Q: What is the target, and where does the binder sit?

A: It is a Streptomyces protein containing an FeS cluster biogenesis domain. The site spans strands and loops bearing acidic, aromatic and cysteine residues. All structures and binding outcomes here are model predictions, and experiments might show otherwise.

Q: The target sequence is: MTETLPADVALVLEAVLRKDDPVHLALRRQVPHIRVQGRCTCGCGTAYFDLDTHAVEPAPSGPGTVVAAEVLIFTEDGECPGEVLVFAQGGYLSSLEVCTWSDGTEVTLATAVRSLRPGCQPSCQVEASD

The starting design, a helical minibinder of 81 residues, is: NNHERREIASIVANNIRRRVAMFGGKISHNAILKRVIRRARRFSESDAEKVEEKFKEHGEELSKMSVEEVIKKAISLFLQV

Computed backbone of the complex, before any changes:
């Protein structure tokens, strides 16, 4: 029986793994193969993944751990109380992590889902002009 | 495993440093410590509790440190658990 990813995890991964580069392409192909192995107990929504590395090819991100996606989460006031990160290890999706660094405002995956709706491109928010 | 913990600790420290560079004084010592405790929790609730206890034990020392010293000390205490 195939388990479905929780909606919050699936929506955020879809929103942040959007680049046309080889790493994001490979990681997007892995999404149907992952399961949530566990969650942070704090209620933030951080999810840790498990997958069969023989079922799908690794991304060309190298042998170690990398932050494959890093997206700032903004409030309606324009403040940035935190971010979401996608970790890959050895080229495979490892976790979707929610990080709050504000003492007053907590960031959750629910917050991220609302902030990452289709009308606001993540690449516009984090893309550097070179 | 211990290799994974060290690798994640380095990434977290560098992530915190980037945010300190971006937001400066708006990132308090307490925010840094809470972020490290949250990282410890991904391994176990017991690890998070032990890290928090170590932060309390070193509270006087931590209160006198610079932001960079707090980052290094917090990571060191995390790795001891």

Each round is compared with the baseline, the best design so far. How does E7S/R42I fare?

A: It ranks worse. In the baseline, binder Glu7 in helix 1 hydrogen-bonds to the backbone of target Thr65, and binder Arg42 in helix 2 rests against target Tyr48. Shorter side chains may not reach, but the variant cannot be placed reliably.

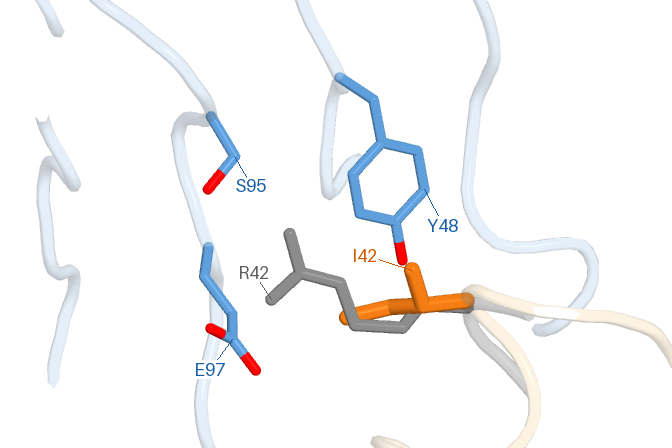
R42I overlaid on the baseline pose, with the old side chain gray, the new one orange, and target Tyr48, Ser95 and Glu97 blue. Each close-up shows one of several predicted models, with close polar atoms joined by dashes; the text follows the consensus of the predictions, so the two can differ.

Q: What about I11L/R42F?

A: It ranks about the same, so the baseline stays. Leu11 touches target Thr65 as isoleucine does. Phe42 keeps target Tyr48 and adds Ser94 and Ser95, without a net benefit for the pair.

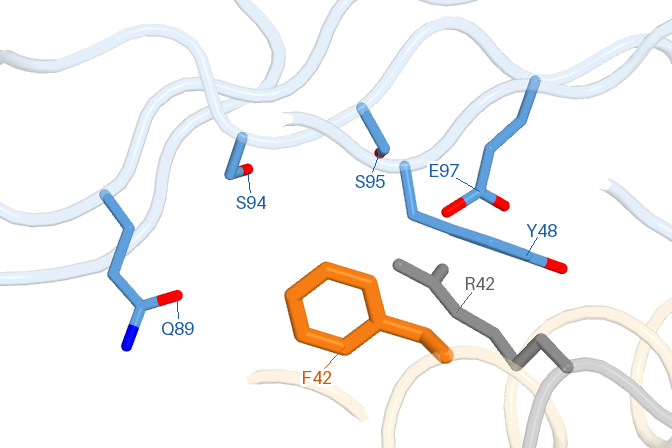
R42F beside target Tyr48, Ser94 and Ser95.

Q: And N15D/R42K?

A: This is a predicted loss, with no dependable pose. Binder Asn15 in helix 1 hydrogen-bonds to target Glu70 and Glu83, which would probably repel aspartate. Replacing Arg42 beside target Tyr48 may also contribute.

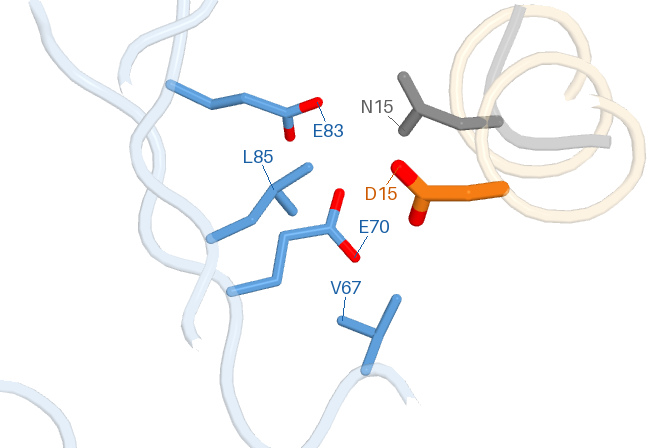
N15D near target Glu70 and Glu83.

Q: What does A31V do?

A: It ranks far better and becomes the baseline. Ala31 in helix 2 touches only target Trp101, whereas valine also reaches Ser102 and Asp103. Binder Asn15 and Ile16 gain contact with that tryptophan too, suggesting that the added methyl groups fill a gap and help seat both helices around it.

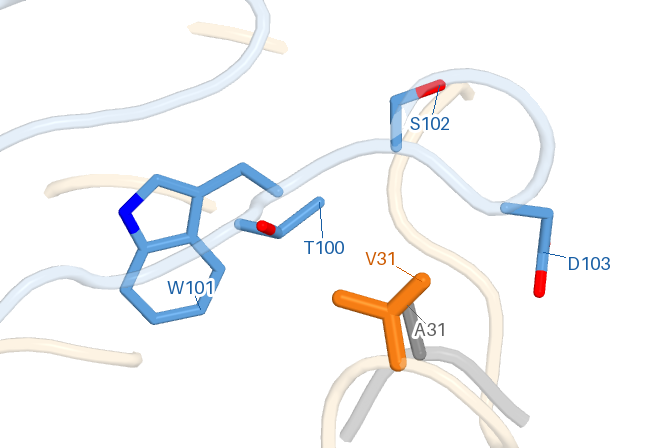
A31V beside target Trp101, Ser102 and Asp103.

Q: How does R18T/S28H compare?

A: It is a large predicted loss. Arg18 in helix 1 forms a salt bridge with target Glu70, and the binder's loop residue Ser28 hydrogen-bonds to target Asp103. Threonine lacks the charge and histidine may crowd the loop, though the variant's placement is too uncertain to tell.

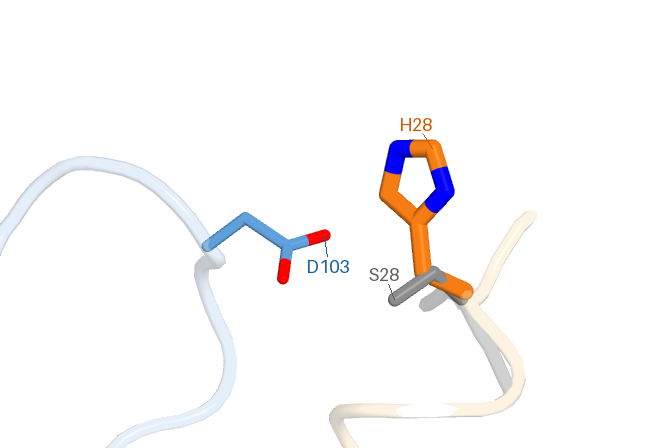
S28H overlaid on the baseline pose near target Asp103.

Q: What happens with I11G?

A: It ranks far worse, and no trustworthy pose emerges. Ile11 lies against target Thr65 and Phe87. Glycine removes that nonpolar side chain and may also loosen helix 1.

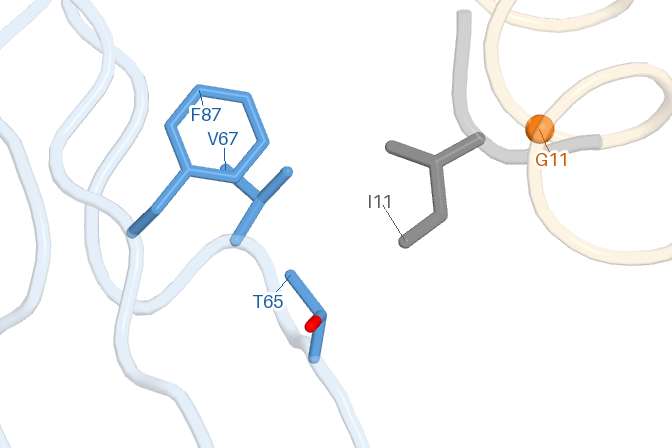
I11G near target Thr65, Val67 and Phe87.

Q: And I16V?

A: It is computed to be unfavorable. Both side chains reach target Trp101 from helix 1, but valine is one carbon smaller and probably covers the ring less well.

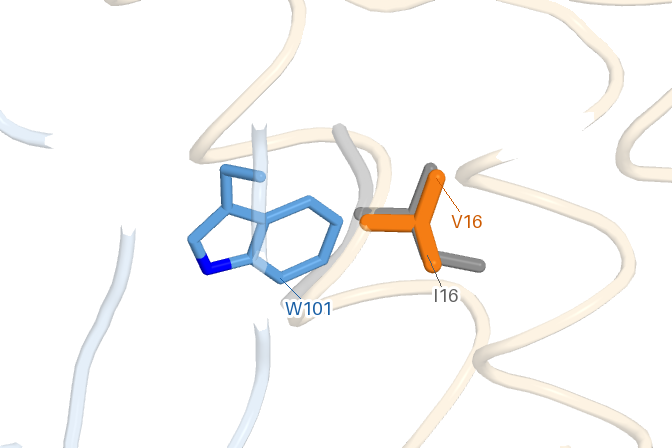
I16V beside target Trp101.

Q: What comes of R38M/E45K?

A: A large predicted loss follows. In helix 2, Met38 trades arginine's salt bridge with target Glu106 for contact with target Cys40. In helix 3, Glu45 touches and hydrogen-bonds to target Thr41, while Lys45 finds no lasting partner. Either change could be responsible.

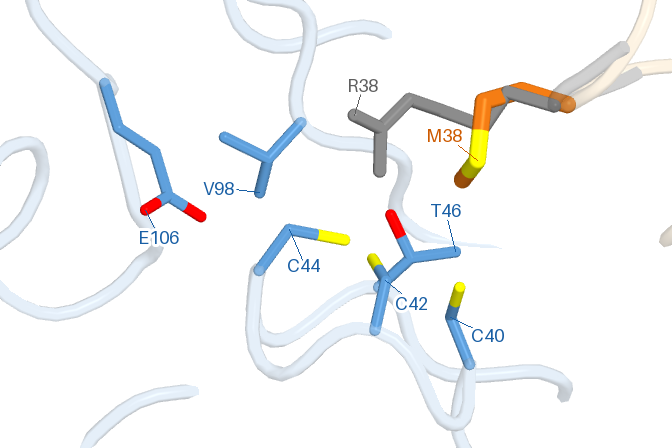
R38M near target Cys40, Thr46 and Glu106.

Q: How about I27L/R38H?

A: The pair ranks better and joins A31V in the baseline. Leu27, in the binder's loop, keeps isoleucine's contact with target Trp101. His38 gives up target Glu106 to lean on Thr46, and binder Met22 gains contact with target Cys80. Neither change can be credited alone, but the Glu106 bridge appears dispensable.

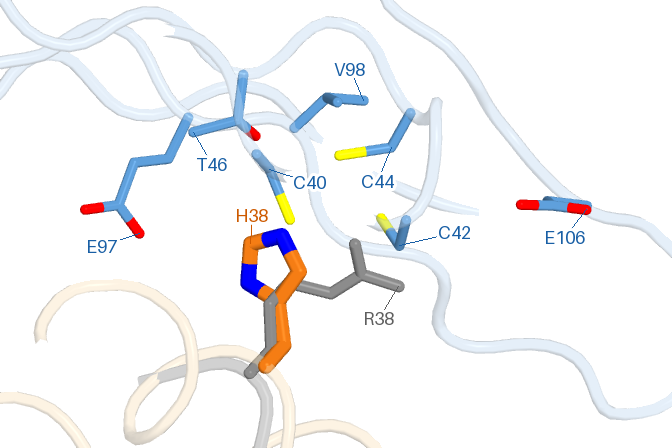
R38H near target Cys40, Thr46 and Glu106.

Q: What does L27F/R41H do?

A: It is computed to be strongly unfavorable. Phe27 still touches target Trp101, but binder Asn15 and Ile16 no longer do, perhaps displaced by the larger ring. In helix 2, Arg41 spans target Cys40, Thr41 and Cys42, of which histidine keeps only Cys40. New polar contacts from binder Arg35 and Arg42 apparently do not compensate.

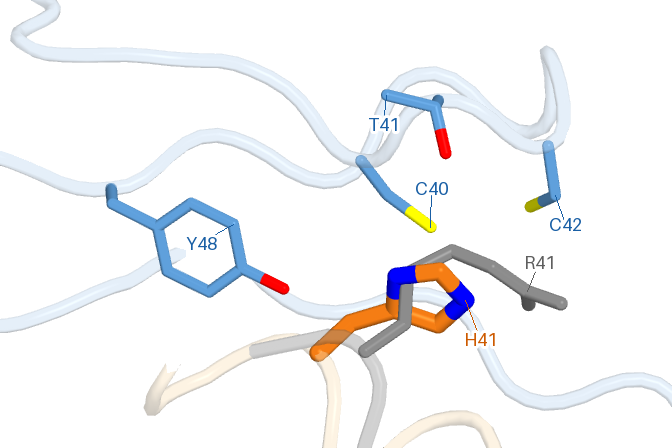
R41H beside target Cys40, Thr41 and Cys42.

Q: And A21K/R39L?

A: The ranking is essentially unchanged, and the baseline stays. Position 21 in helix 1 has no persistent target contact with either side chain. Leu39 in helix 2 loses arginine's salt bridge to target Glu97, possibly offset by new hydrogen bonds from binder Glu7 and Arg42.

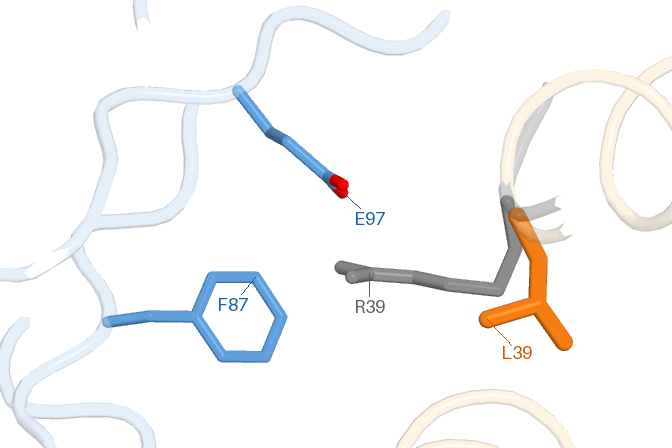
R39L near target Phe87 and Glu97.

Q: How does R19K/R42E fare?

A: It is computed to be roughly neutral and is not kept. Lys19 in helix 1 preserves arginine's salt bridges to target Glu70 and Glu83, although binder Asn15 loses its bond to Glu70. Glu42 stays against target Tyr48 and hydrogen-bonds to Ser95, perhaps balancing repulsion from nearby target Glu97.

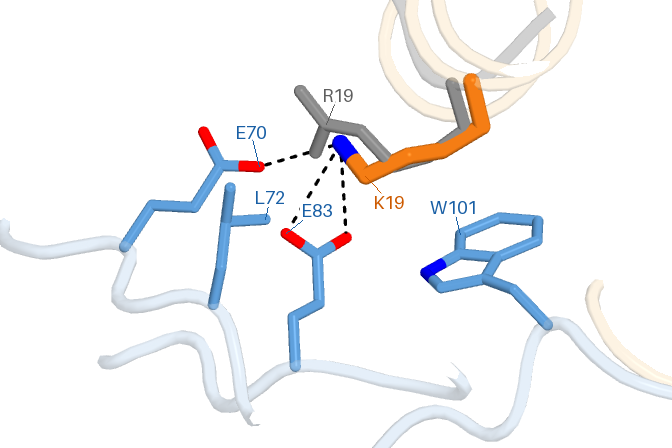
R19K among target Glu70, Leu72, Glu83 and Trp101.

Q: What about M22Q?

A: It ranks about level, leaving the baseline in place. Met22 in helix 1 touches target Leu72 and Cys80, while glutamine keeps only Leu72. Binder Phe23 also shifts from target Cys80 to Pro81, so contact with that cysteine seems optional.

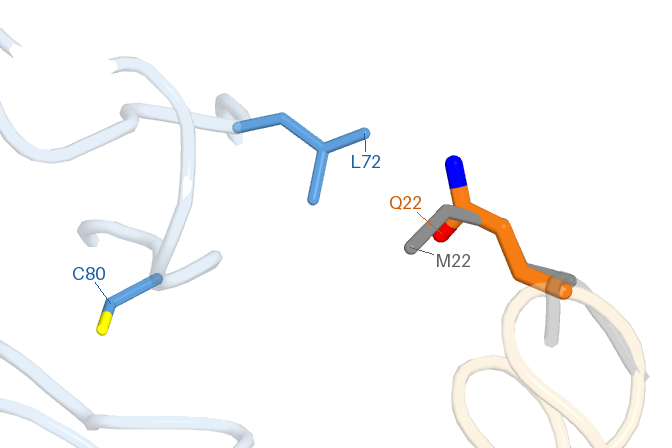
M22Q near target Leu72 and Cys80.

Q: And H38K?

A: There is no clear predicted gain or loss, so His38 stays. Histidine rests on target Thr46, whereas lysine hydrogen-bonds to it and to the backbone of target Val98. The two arrangements appear comparable.

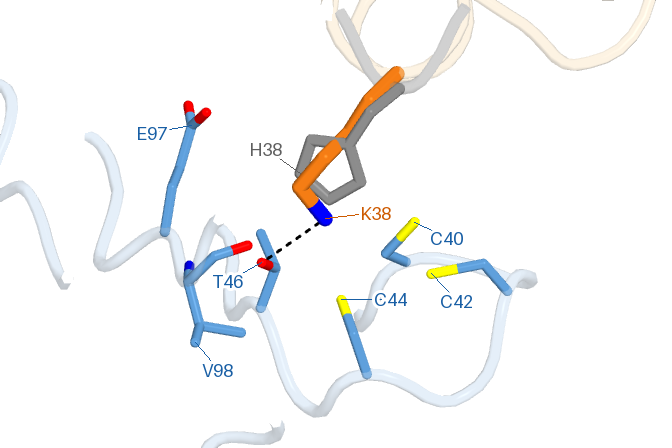
H38K near target Thr46 and Val98.

Q: What happens with R19M/R39H?

A: It ranks worse. Met19 keeps contact with target Leu72, Glu83 and Trp101 but cannot form arginine's salt bridges. His39 replaces the bridge to target Glu97 with a hydrogen bond. Since the variants carrying Lys19 or Leu39 hold level, the lost charge at 19 is the likelier cause.

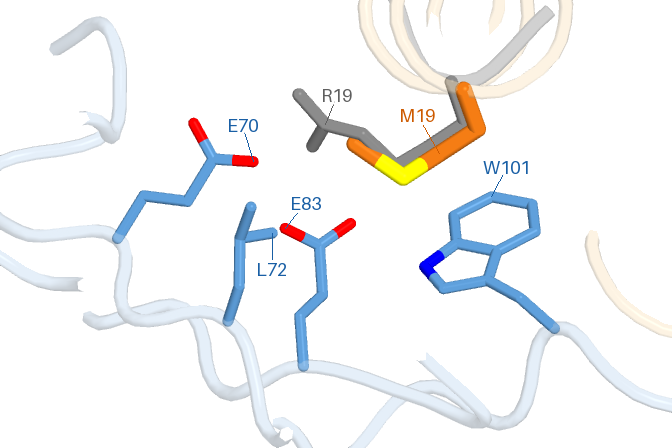
R19M among target Glu70, Leu72, Glu83 and Trp101.

Q: How does N15K/R39Y compare?

A: It ranks far worse. Lys15 forms a salt bridge with target Glu70 and touches Leu85, but loses asparagine's contacts with Glu83 and Trp101. Tyr39 exchanges a salt bridge for packing against target Leu85, Phe87, Glu97 and Cys99. Binder Glu7 and Ile8 stop resting on target Thr65, suggesting that the new side chains shift helix 1.

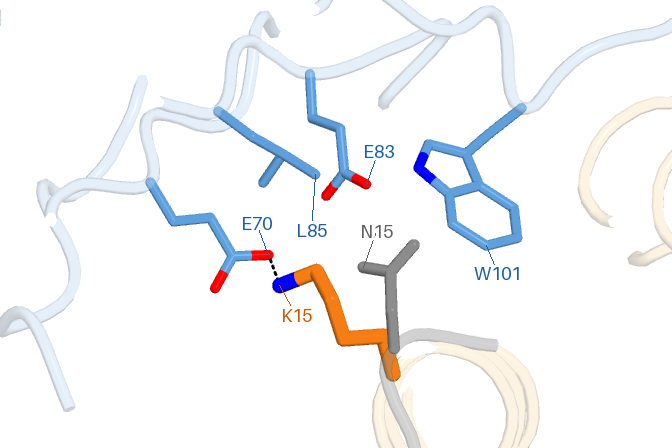
N15K near target Glu70, Glu83, Leu85 and Trp101.

Q: Which design ranks best overall?

A: The one carrying I27L/A31V/R38H, which ranks far better than the start and has a confidently predicted interface. Its sequence is: NNHERREIASIVANNIRRRVAMFGGKLSHNVILKRVIHRARRFSESDAEKVEEKFKEHGEELSKMSVEEVIKKAISLFLQV

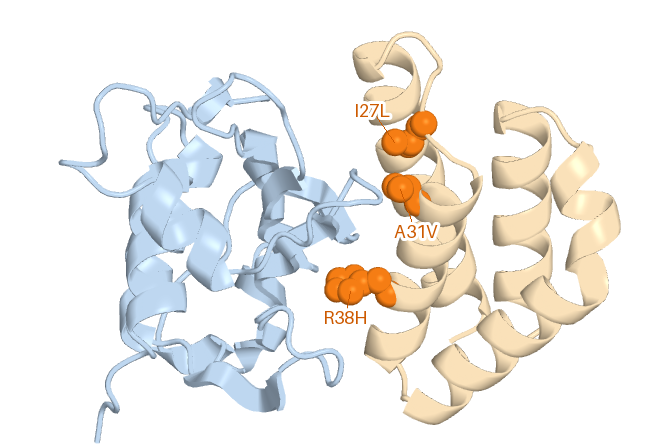
The final complex, with the target pale blue, the binder pale orange and the side chains changed by I27L/A31V/R38H as orange spheres.

Q: What does this target want from a binder?

A: The predictions favor a snug, largely nonpolar surround for target Trp101, built from binder Ile16, Phe23, Leu27 and Val31, with valine over alanine at 31 the clearest gain. They also favor a substantial hydrophobic side chain at 11, against target Thr65 and Phe87.

Facing target Glu70 and Glu83, the favored binder residues are neutral Asn15, Arg18, and arginine or lysine at 19. Binder Glu7, Ser28, Arg41 and Glu45 also seem worth keeping, although the evidence for all these polar positions comes from paired changes. Positions 21, 22, 38, 39 and 42 accept some variety.

The predictions argue against shrinking 11 or 16 and, less certainly, against either charge at 15, a neutral residue at 18 or 19, and aromatic rings at 27 or 28.